The target is a carbohydrate binding domain protein from Turicibacter, and the binder is a 119-residue nanobody.

Target sequence: MPNYFIVQTGNDGMDRDCHEHNHHDRDCHCRCKHESQEPTRNCECQSSGELLDNPGFESFTAAEVPTDWTVTGTTASQISQGRVHSGQSAVRLSGNTTLTQTVDVSDDSRCYYEFSFFANAQGTGGPLTATVTFLPSNVVGLTIPIRSGDLPTGESIFSYYRGITSQAPAGTEQIEVRFVYGNAGIEAVNIDDVSLSVD

Starting nanobody: EVQLVESGGGLVQPGGSLTLSCAASGFTFSTSRMAWYRQAPGKKRELVAGISKYGGTTYMDSVKGRFTISRDNAKNSVYLQMNSLRAEDTAVYYCAAGAFSGDDLRFYWGQGTLVTVSS

Computed backbone of the complex, before any changes:
């Protein structure tokens, strides 16, 4: 029996609250105004593809830091067997480690963003906390807290986490994706196939 | 086979000091993460301190400033210097290893050494 956790945050009437300009959209996830507000003439959020660089952890430096990500704390490691959800590689975090990437976005957008990733553990893992933060406001748009013992430990079994952020504040210029692994012992978590896109 | 052998436990008065040692064999020590755990009677085993292959250290809050973990890769050994011991530090202390063989992570545990802090 698969034990996947899907976490969504965001009050999202993204489909139900947008009646006047509810586009027939395959690629646009812009939020339309509530019915009680003047409708906007255009949806200002354009659909995106993947906003993160190296989201699948397929490229690493010689020091085993995933390319385009920043690691602080003890160390990330590249893994290439067993605990890879897709592709050739995943990233392992062990001993109090933080993994981040910040991406540039349009400062005109007041979009909602979809964030997801796959993870499993060796040992109890966790705690592992993922956040999506809008900059420069420092508003946290999404928090996915994963506690010790929540992740599957089977070699080829992953939990999938997906959430929708709150609406980006006016003036948002960047989005920070951050994973904080807070277990200082011999255990580890593995993360693969992170995704961030306009909802 | 893999062995982790703890030593240095014993009876000590509050405020005293002990050094625990753990001699490792049967796996590649220099690339492994090492840690000390402890378990008091009736309690769950808890992490005390960890040390990465690069020497980065971590400590549980209650032992920060009192305990120091270190490793000597030439001797395949990890140490826990325990100072300013308190009654709540009484436990069986276990050396543990997260040993990598390629991407595979395996856990090994020592038999434990008893530390008793008693006034």
């Amino acid at each position: 029996m698969p034990n996947y956790f899907i976490v969504q945050t965001g009050n999202d009437g993204m489909d139900r609250d947008c009646h006047e300009h509810n586009h027939h959209d395959r690629d646009c996830h812009c939020r339309c105004k509530h019915e009680s507000q003047e409708p906007t003439r255009n949806c200002e959020c354009q659909s995106s593809g993947e906003l993160l660089d190296n989201p699948g952890f397929e490229s690493f430096t010689a020091a085993e830091v995933p390319t385009d990500w920043t690691v602080t704390g003890t160390t990330a490691s590249q893994i290439s067997q067993g605990r890879v959800h897709s592709g050739q590689s995943a990233v392992r975090l062990s001993g109090n480690t933080t993994l981040t990437q910040t991406v540039d976005v349009s400062d005109d957008s007041r979009c909602y963003y979809e964030f997801s990733f796959f993870a499993n553990a060796q040992g109890t893992g966790g705690p592992l906390t993922a956040t999506v933060t809008f900059l420069p406001s420092n508003v946290v748009g999404l928090t996915i807290p994963i506690r010790s013992g929540d992740l599957p430990t089977g070699e080829s079994i992953f939990s999938y986490y997906r959430g929708i952020t709150s609406q980006a504040p006016a003036g948002t210029e960047q989005i920070e994706v951050r994973f904080v692994y807070g277990n200082a012992g011999i255990e580890a978590v593995n993360i693969d196939d992170v995704s961030l896109s306009v909802d | 086979e893999v062995q982790l052998v703890e030593s240095g436990g014993g009876l000590v008065q509050p405020g005293g000091s002990l050094t625990l040692s753990c001699a490792a064999s049967g796996f590649t020590f220099s690339t492994s993460r090492m840690a000390w755990y402890r378990q008091a009677p009736g309690k769950k085993r808890e992490l005390v301190a960890g040390i990465s292959k690069y020497g980065g250290t971590t400590y549980m809050d209650s032992v920060k400033g009192r305990f120091t973990i270190s490793r000597d890769n030439a001797k395949n050994s990890v140490y826990l210097q325990m100072n300013s011991l308190r009654a709540e530090d009484t436990a069986v202390y276990y050396c543990a290893a997260g040993a990598f063989s390629g991407d595979d992570l395996r856990f090994y545990w020592g038999q434990g050494t008893l530390v008793t802090v008693s006034s």

The site spans target strands carrying I79, R92 and Q122 and nearby loops, including the stretch from A184 to E187. Numbering runs sequentially along each chain, with no antibody scheme. Target residues are always labelled as such, and all others belong to the nanobody.

Every structure and binding effect here is computed rather than measured. Each candidate is built from, and compared with, the best design so far, called the parent.

## Candidate 1

Problem: Does F100Y+L105I improve predicted binding, or is it a liability?

Solution: It improves predicted binding and becomes the parent. In CDR3, Y100 rests against target R92 as phenylalanine did, while I105 keeps leucine's contact with target Q122 and also reaches target R92. D104 gains a salt bridge to target R83, and T58 loosens from target N96. Isoleucine's branching may fit these strands better, though neither mutation is tested alone.

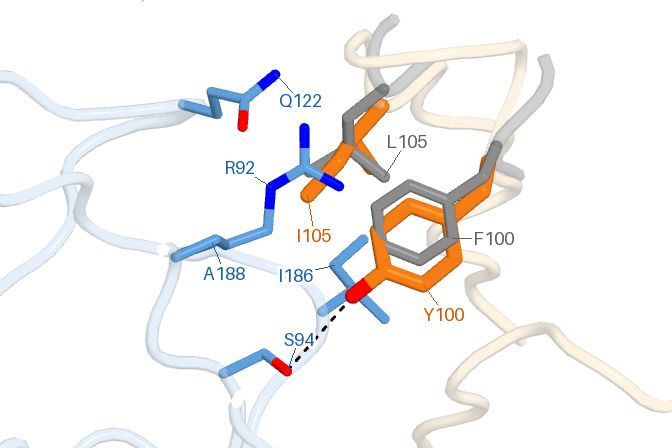
F100Y+L105I near target R92 and Q122, with old side chains gray, new ones orange and target residues blue. Here and below, any dashes link polar atoms that lie close in one sampled model; the description keeps to bonds found in a majority of the models.

## Candidate 2

Problem: Is D104Q+F107Q predicted to bind more strongly, more weakly or the same?

Solution: Far more weakly, and the model cannot settle on a pose. In the parent's CDR3, D104 pairs with target R83, and F107 lies against target Q122, G123, I186 and E187. The glutamines remove both a charge and an aromatic surface, and either loss could matter.

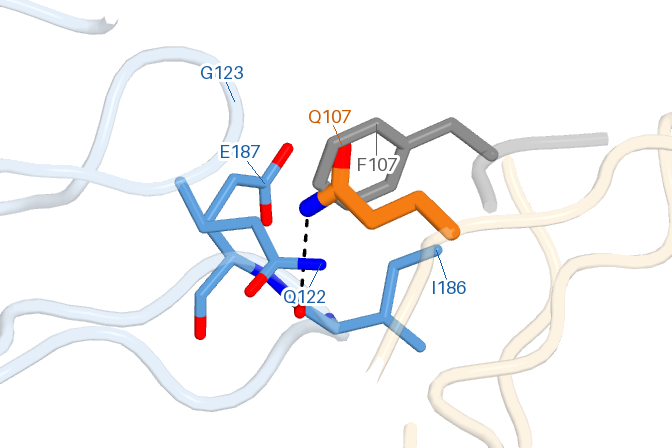
F107Q beside target Q122, G123, I186 and E187.

## Candidate 3

Problem: What does G98W+F107W do to predicted affinity?

Solution: It reduces it sharply, leaving no reliable pose. G98 in CDR3 only grazes target I186, which F107 also contacts. Two bulky indole rings may overcrowd that spot.

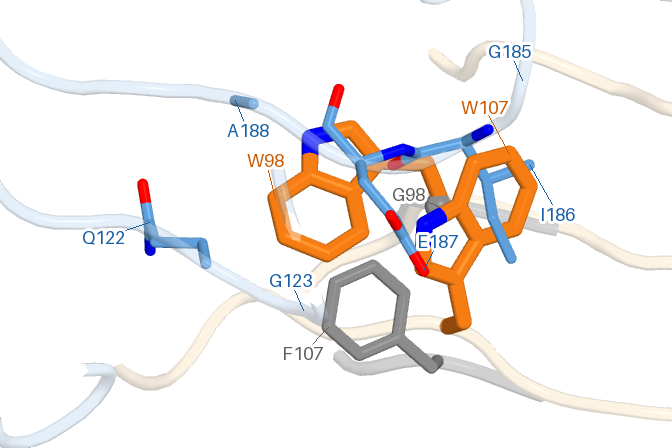
G98W+F107W laid onto the parent's pose, near target Q122 and I186.

## Candidate 4

Problem: Does A96Y+F107I help modelled binding, or hurt it?

Solution: It hurts badly, and the nanobody's placement becomes uncertain. A96 and F107, both in CDR3, sit against target I186 in the parent. Tyrosine may be too large for alanine's space, and isoleucine lacks phenylalanine's flat face.

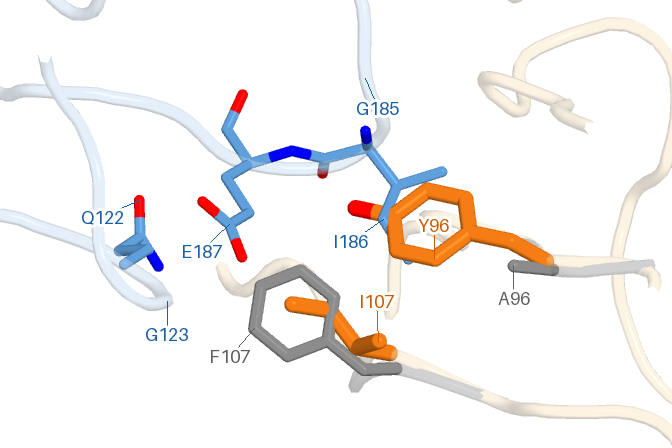
A96Y+F107I laid onto the parent's pose, near target I186 and E187.

## Candidate 5

Problem: Which bin fits R33A+D103M: stronger binder, weaker binder or no change?

Solution: Weaker predicted binder. In CDR1, A33 loses arginine's hydrogen bond to the target G185 backbone and hardly reaches target I186. In CDR3, M103 touches target Q81 and G82 but gives up aspartate's hydrogen bonds, including those to the backbone of target S80 and Q81. New contacts elsewhere, such as a hydrogen bond from Y100 to target R92, apparently fail to compensate.

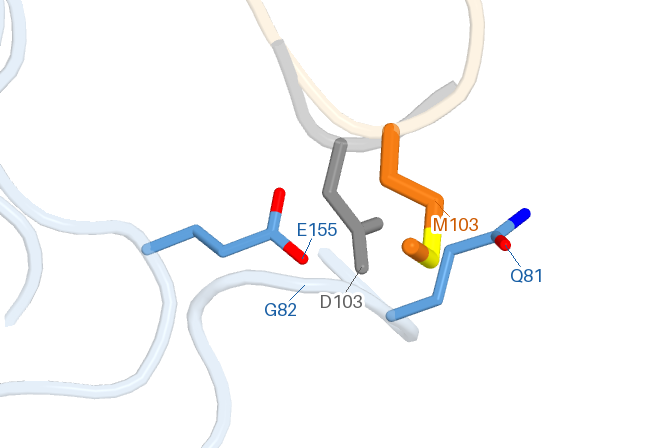
D103M near target Q81 and G82, with the parent laid onto the new pose.

## Candidate 6

Problem: How does T58M+F107R affect expected affinity?

Solution: It lowers it greatly, with no dependable pose. T58 in CDR2 only brushes target N96 and A184, whereas F107 makes broad contact. Putting a charge against the nonpolar target I186 may be costly, but methionine could share the blame.

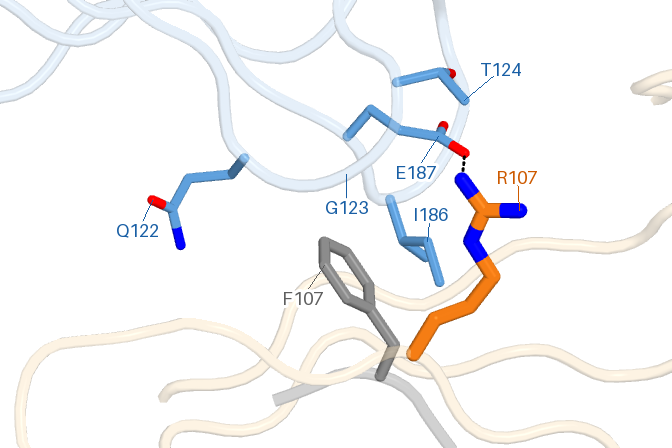
F107R beside target Q122, I186 and E187.

## Candidate 7

Problem: Is T58L+F107Y an improvement or a liability?

Solution: It is a large predicted liability, and no convincing complex emerges. Leucine adds nonpolar bulk near target N96. Tyrosine keeps the ring at 107 but adds a hydroxyl, which may lack room between target G123 and E187. The contacts cannot separate these effects.

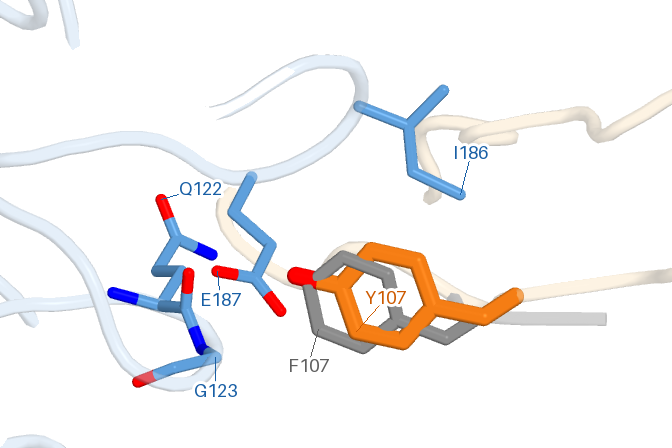
F107Y beside target Q122, G123, I186 and E187.

## Candidate 8

Problem: Does A35Y+D103E make a stronger binder, a weaker one or neither?

Solution: A much weaker one by prediction, with its pose unresolved. A35 in CDR1 skims target I186, where tyrosine may not fit. Glutamate preserves the charge of D103, but its extra carbon could carry the carboxylate past the backbone of target S80 and Q81.

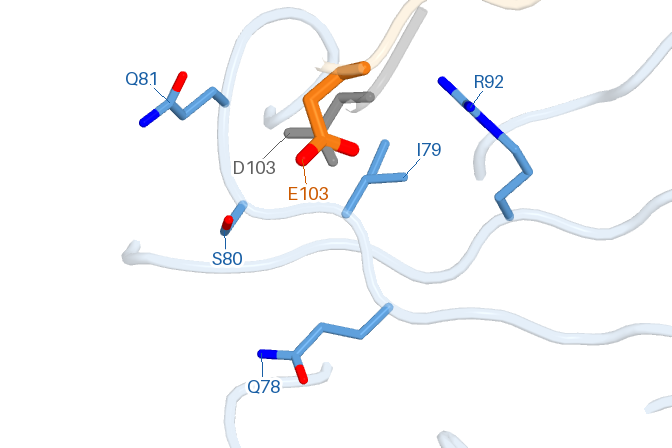
D103E beside target I79, S80, Q81 and R92.

## Candidate 9

Problem: What happens to computed affinity with T58N+G98I?

Solution: It falls steeply, and no pose is trustworthy. The parent's contacts are faint, T58 with target N96 and A184 and G98 with target I186, so they explain little. Glycine may provide clearance or a CDR3 shape that isoleucine cannot.

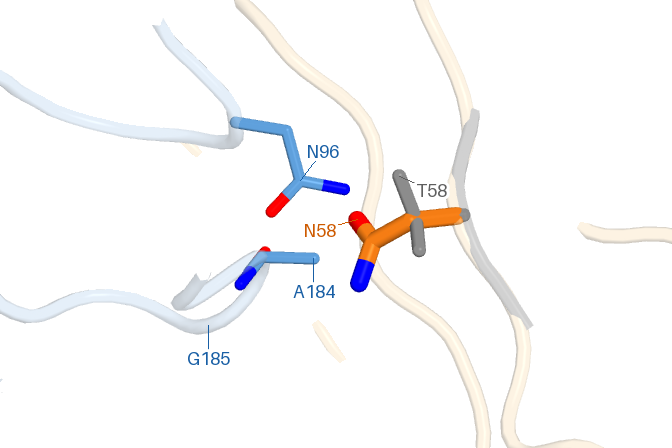
T58N laid onto the parent's pose, near target N96, A184 and G185.

## Candidate 10

Problem: Does S52D+T57A improve predicted binding, or set it back?

Solution: It improves it, and both CDR2 mutations join the parent. S52 lightly touches target T74, and D52 is similarly light on target T74 and T75. Position 57 has no lasting target contact before or after. T58 sits closer to target N96 and A184 in this new parent, but the contacts offer no clear cause for the gain.

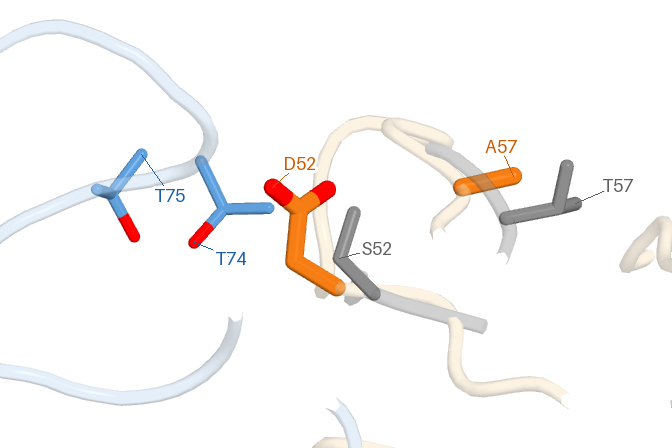
S52D+T57A with target T74 and T75.

## Candidate 11

Problem: Where does T58F+I105V belong: stronger, weaker or unchanged?

Solution: Far weaker in the model, which finds no secure placement. Phenylalanine puts a ring where threonine meets target N96 and A184, and valine shortens the side chain that reaches target R92 and Q122. Losing that reach may matter, though this pair cannot show it.

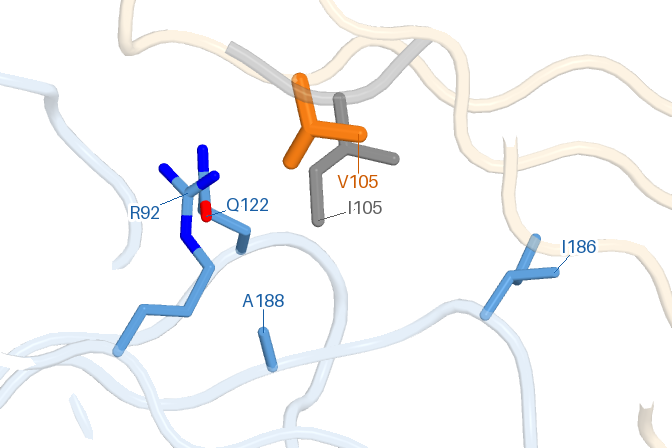
I105V beside target R92, Q122, I186 and A188.

## Candidate 12

Problem: What does A97Q+D103E do to affinity for the target?

Solution: It greatly reduces predicted affinity and leaves the pose in doubt. Glutamine enlarges a CDR3 residue that only just meets target I186, while glutamate again lengthens the side chain bonded to target S80 and Q81. A second poor result with D103E suggests that length matters, although both come with another mutation.

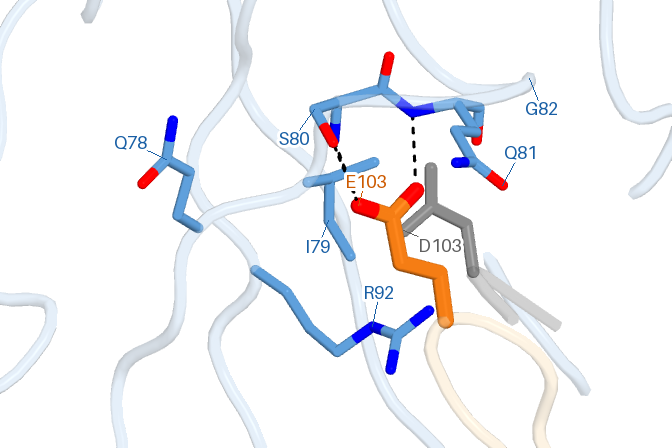
D103E near target Q78, S80, Q81 and G82.

## Candidate 13

Problem: Is R33Q+D103P an asset or a liability?

Solution: It is a serious liability for predicted binding. Q33 keeps arginine's hydrogen bonds to the backbone of target A184 and G185, though it loses contact with target S94. P103 still touches target Q81 but drops the hydrogen bonds to target S80, Q81 and Q122, while D104 picks one up with target Q122. Rigid proline, with no carboxylate, looks the likelier cause.

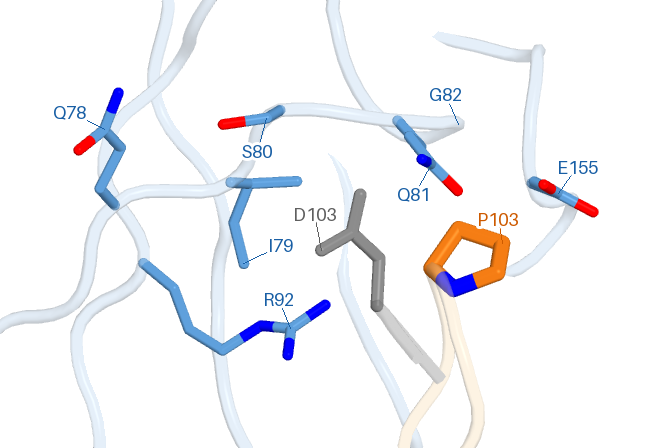
D103P beside target I79, S80, Q81 and R92.

## Candidate 14

Problem: Does G50K+T58N sort as stronger, weaker or no change?

Solution: Much weaker, as predicted binding goes, with no clear bound arrangement. In the parent's CDR2, G50 grazes target A184, and T58 rests on target N96 and A184. A long, charged lysine may not fit where glycine sits, and asparagine may disturb the neighboring contact.

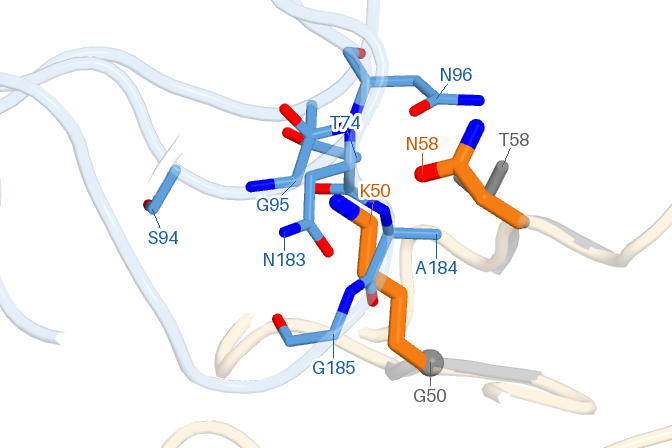
G50K+T58N laid onto the parent's pose, near target N96 and A184.

## Candidate 15

Problem: How does Y100F+I105R change modelled affinity?

Solution: It reduces it. F100 makes a backbone hydrogen bond to target R92, which Y100 only brushes. R105 abandons isoleucine's place against target R92 and Q122 for a salt bridge with target E155. Meanwhile, D103 loses contact with target I79 and its backbone bonds to target R92 and Q122. The new charge pair seems to come at the expense of the loop's fit.

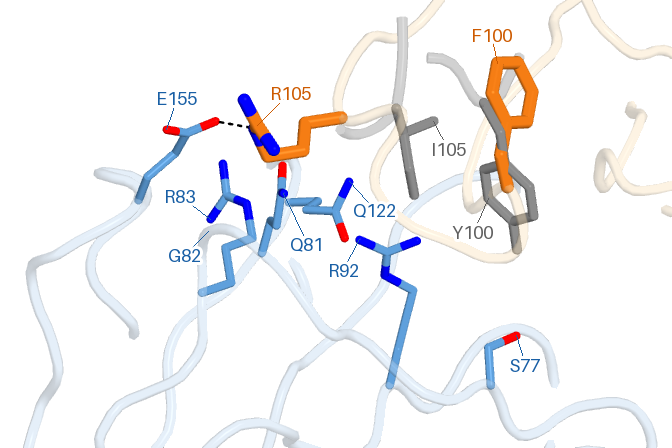
Y100F+I105R near target R92, Q122 and E155.

## Candidate 16

Problem: Does D103L+F107M improve binding, or is it a liability?

Solution: It is a predicted liability. M107 touches the same target residues as phenylalanine, and W109 gains contact with target I186. I105 trades its packing against target Q122 for a backbone hydrogen bond. L103 still meets target Q81 but makes none of aspartate's hydrogen bonds, which plausibly explains the decline.

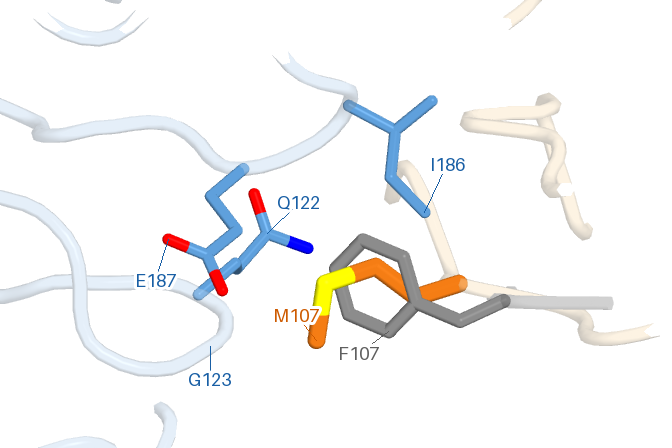
F107M beside target Q122, G123, I186 and E187.

## Candidate 17

Problem: Which bin fits T58Y+A99D: stronger binder, weaker binder or no change?

Solution: Stronger predicted binder, and it becomes the parent. Y58 keeps threonine's contact with target A184 but not target N96, and position 99 in CDR3 has no steady target contact either way. The gains appear next door: Y100 settles against target S94 and I186 and hydrogen bonds to the latter's backbone, while A96 loses its contact there. D99 may reshape the loop, but either mutation could be responsible.

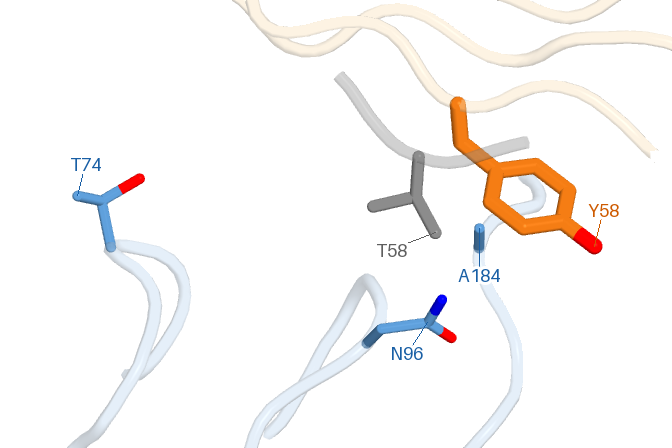
T58Y near target T74, N96 and A184.

## What this target wants

The best design is candidate 17, carrying S52D+T57A+T58Y+A99D+Y100 and I105 from the first F100Y+L105I pair. It is predicted to bind far better than the start, with moderate confidence in its interface.

Final nanobody: EVQLVESGGGLVQPGGSLTLSCAASGFTFSTSRMAWYRQAPGKKRELVAGIDKYGGAYYMDSVKGRFTISRDNAKNSVYLQMNSLRAEDTAVYYCAAGDYSGDDIRFYWGQGTLVTVSS

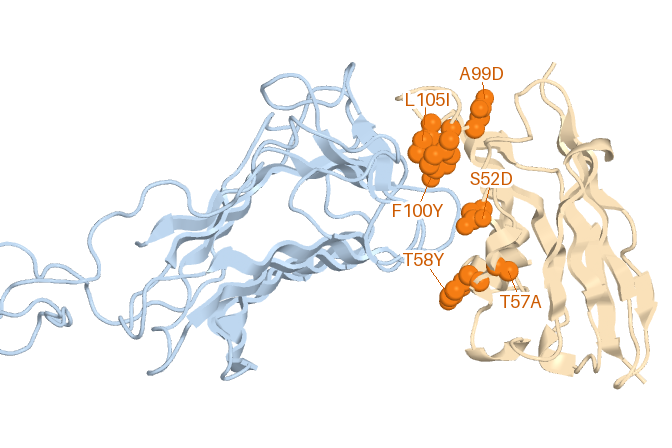
The final complex, with the target pale blue, the nanobody pale orange and side chains that differ from the start as orange spheres.

The predictions favor an interface carried largely by CDR3. Short, acidic D103 bonds to the backbone of target S80 and Q81, and D104 pairs with target R83 despite the like charge of target E155 nearby. Branched, nonpolar I105 lies against target R92 and Q122, while the rings of Y100 and F107 both meet target I186. Outside CDR3, R33 and framework Y37 hydrogen bond to the backbone of that same target loop, and L47 and Y58 cover target A184. Tyrosine is the only replacement at 58 found in an improved candidate, though the others may have suffered from their partner mutations.

Because the mutations come in pairs, any rule for a single position is an inference. Still, the predictions argue against replacing D103 or F107, trading the packing of I105 for a charge, or enlarging A35, G50, A96, A97 or G98. They favor small residues at those last positions, leaving room for the target loop from A184 to E187, with hydrogen bonds to its backbone and aromatic rings around target I186.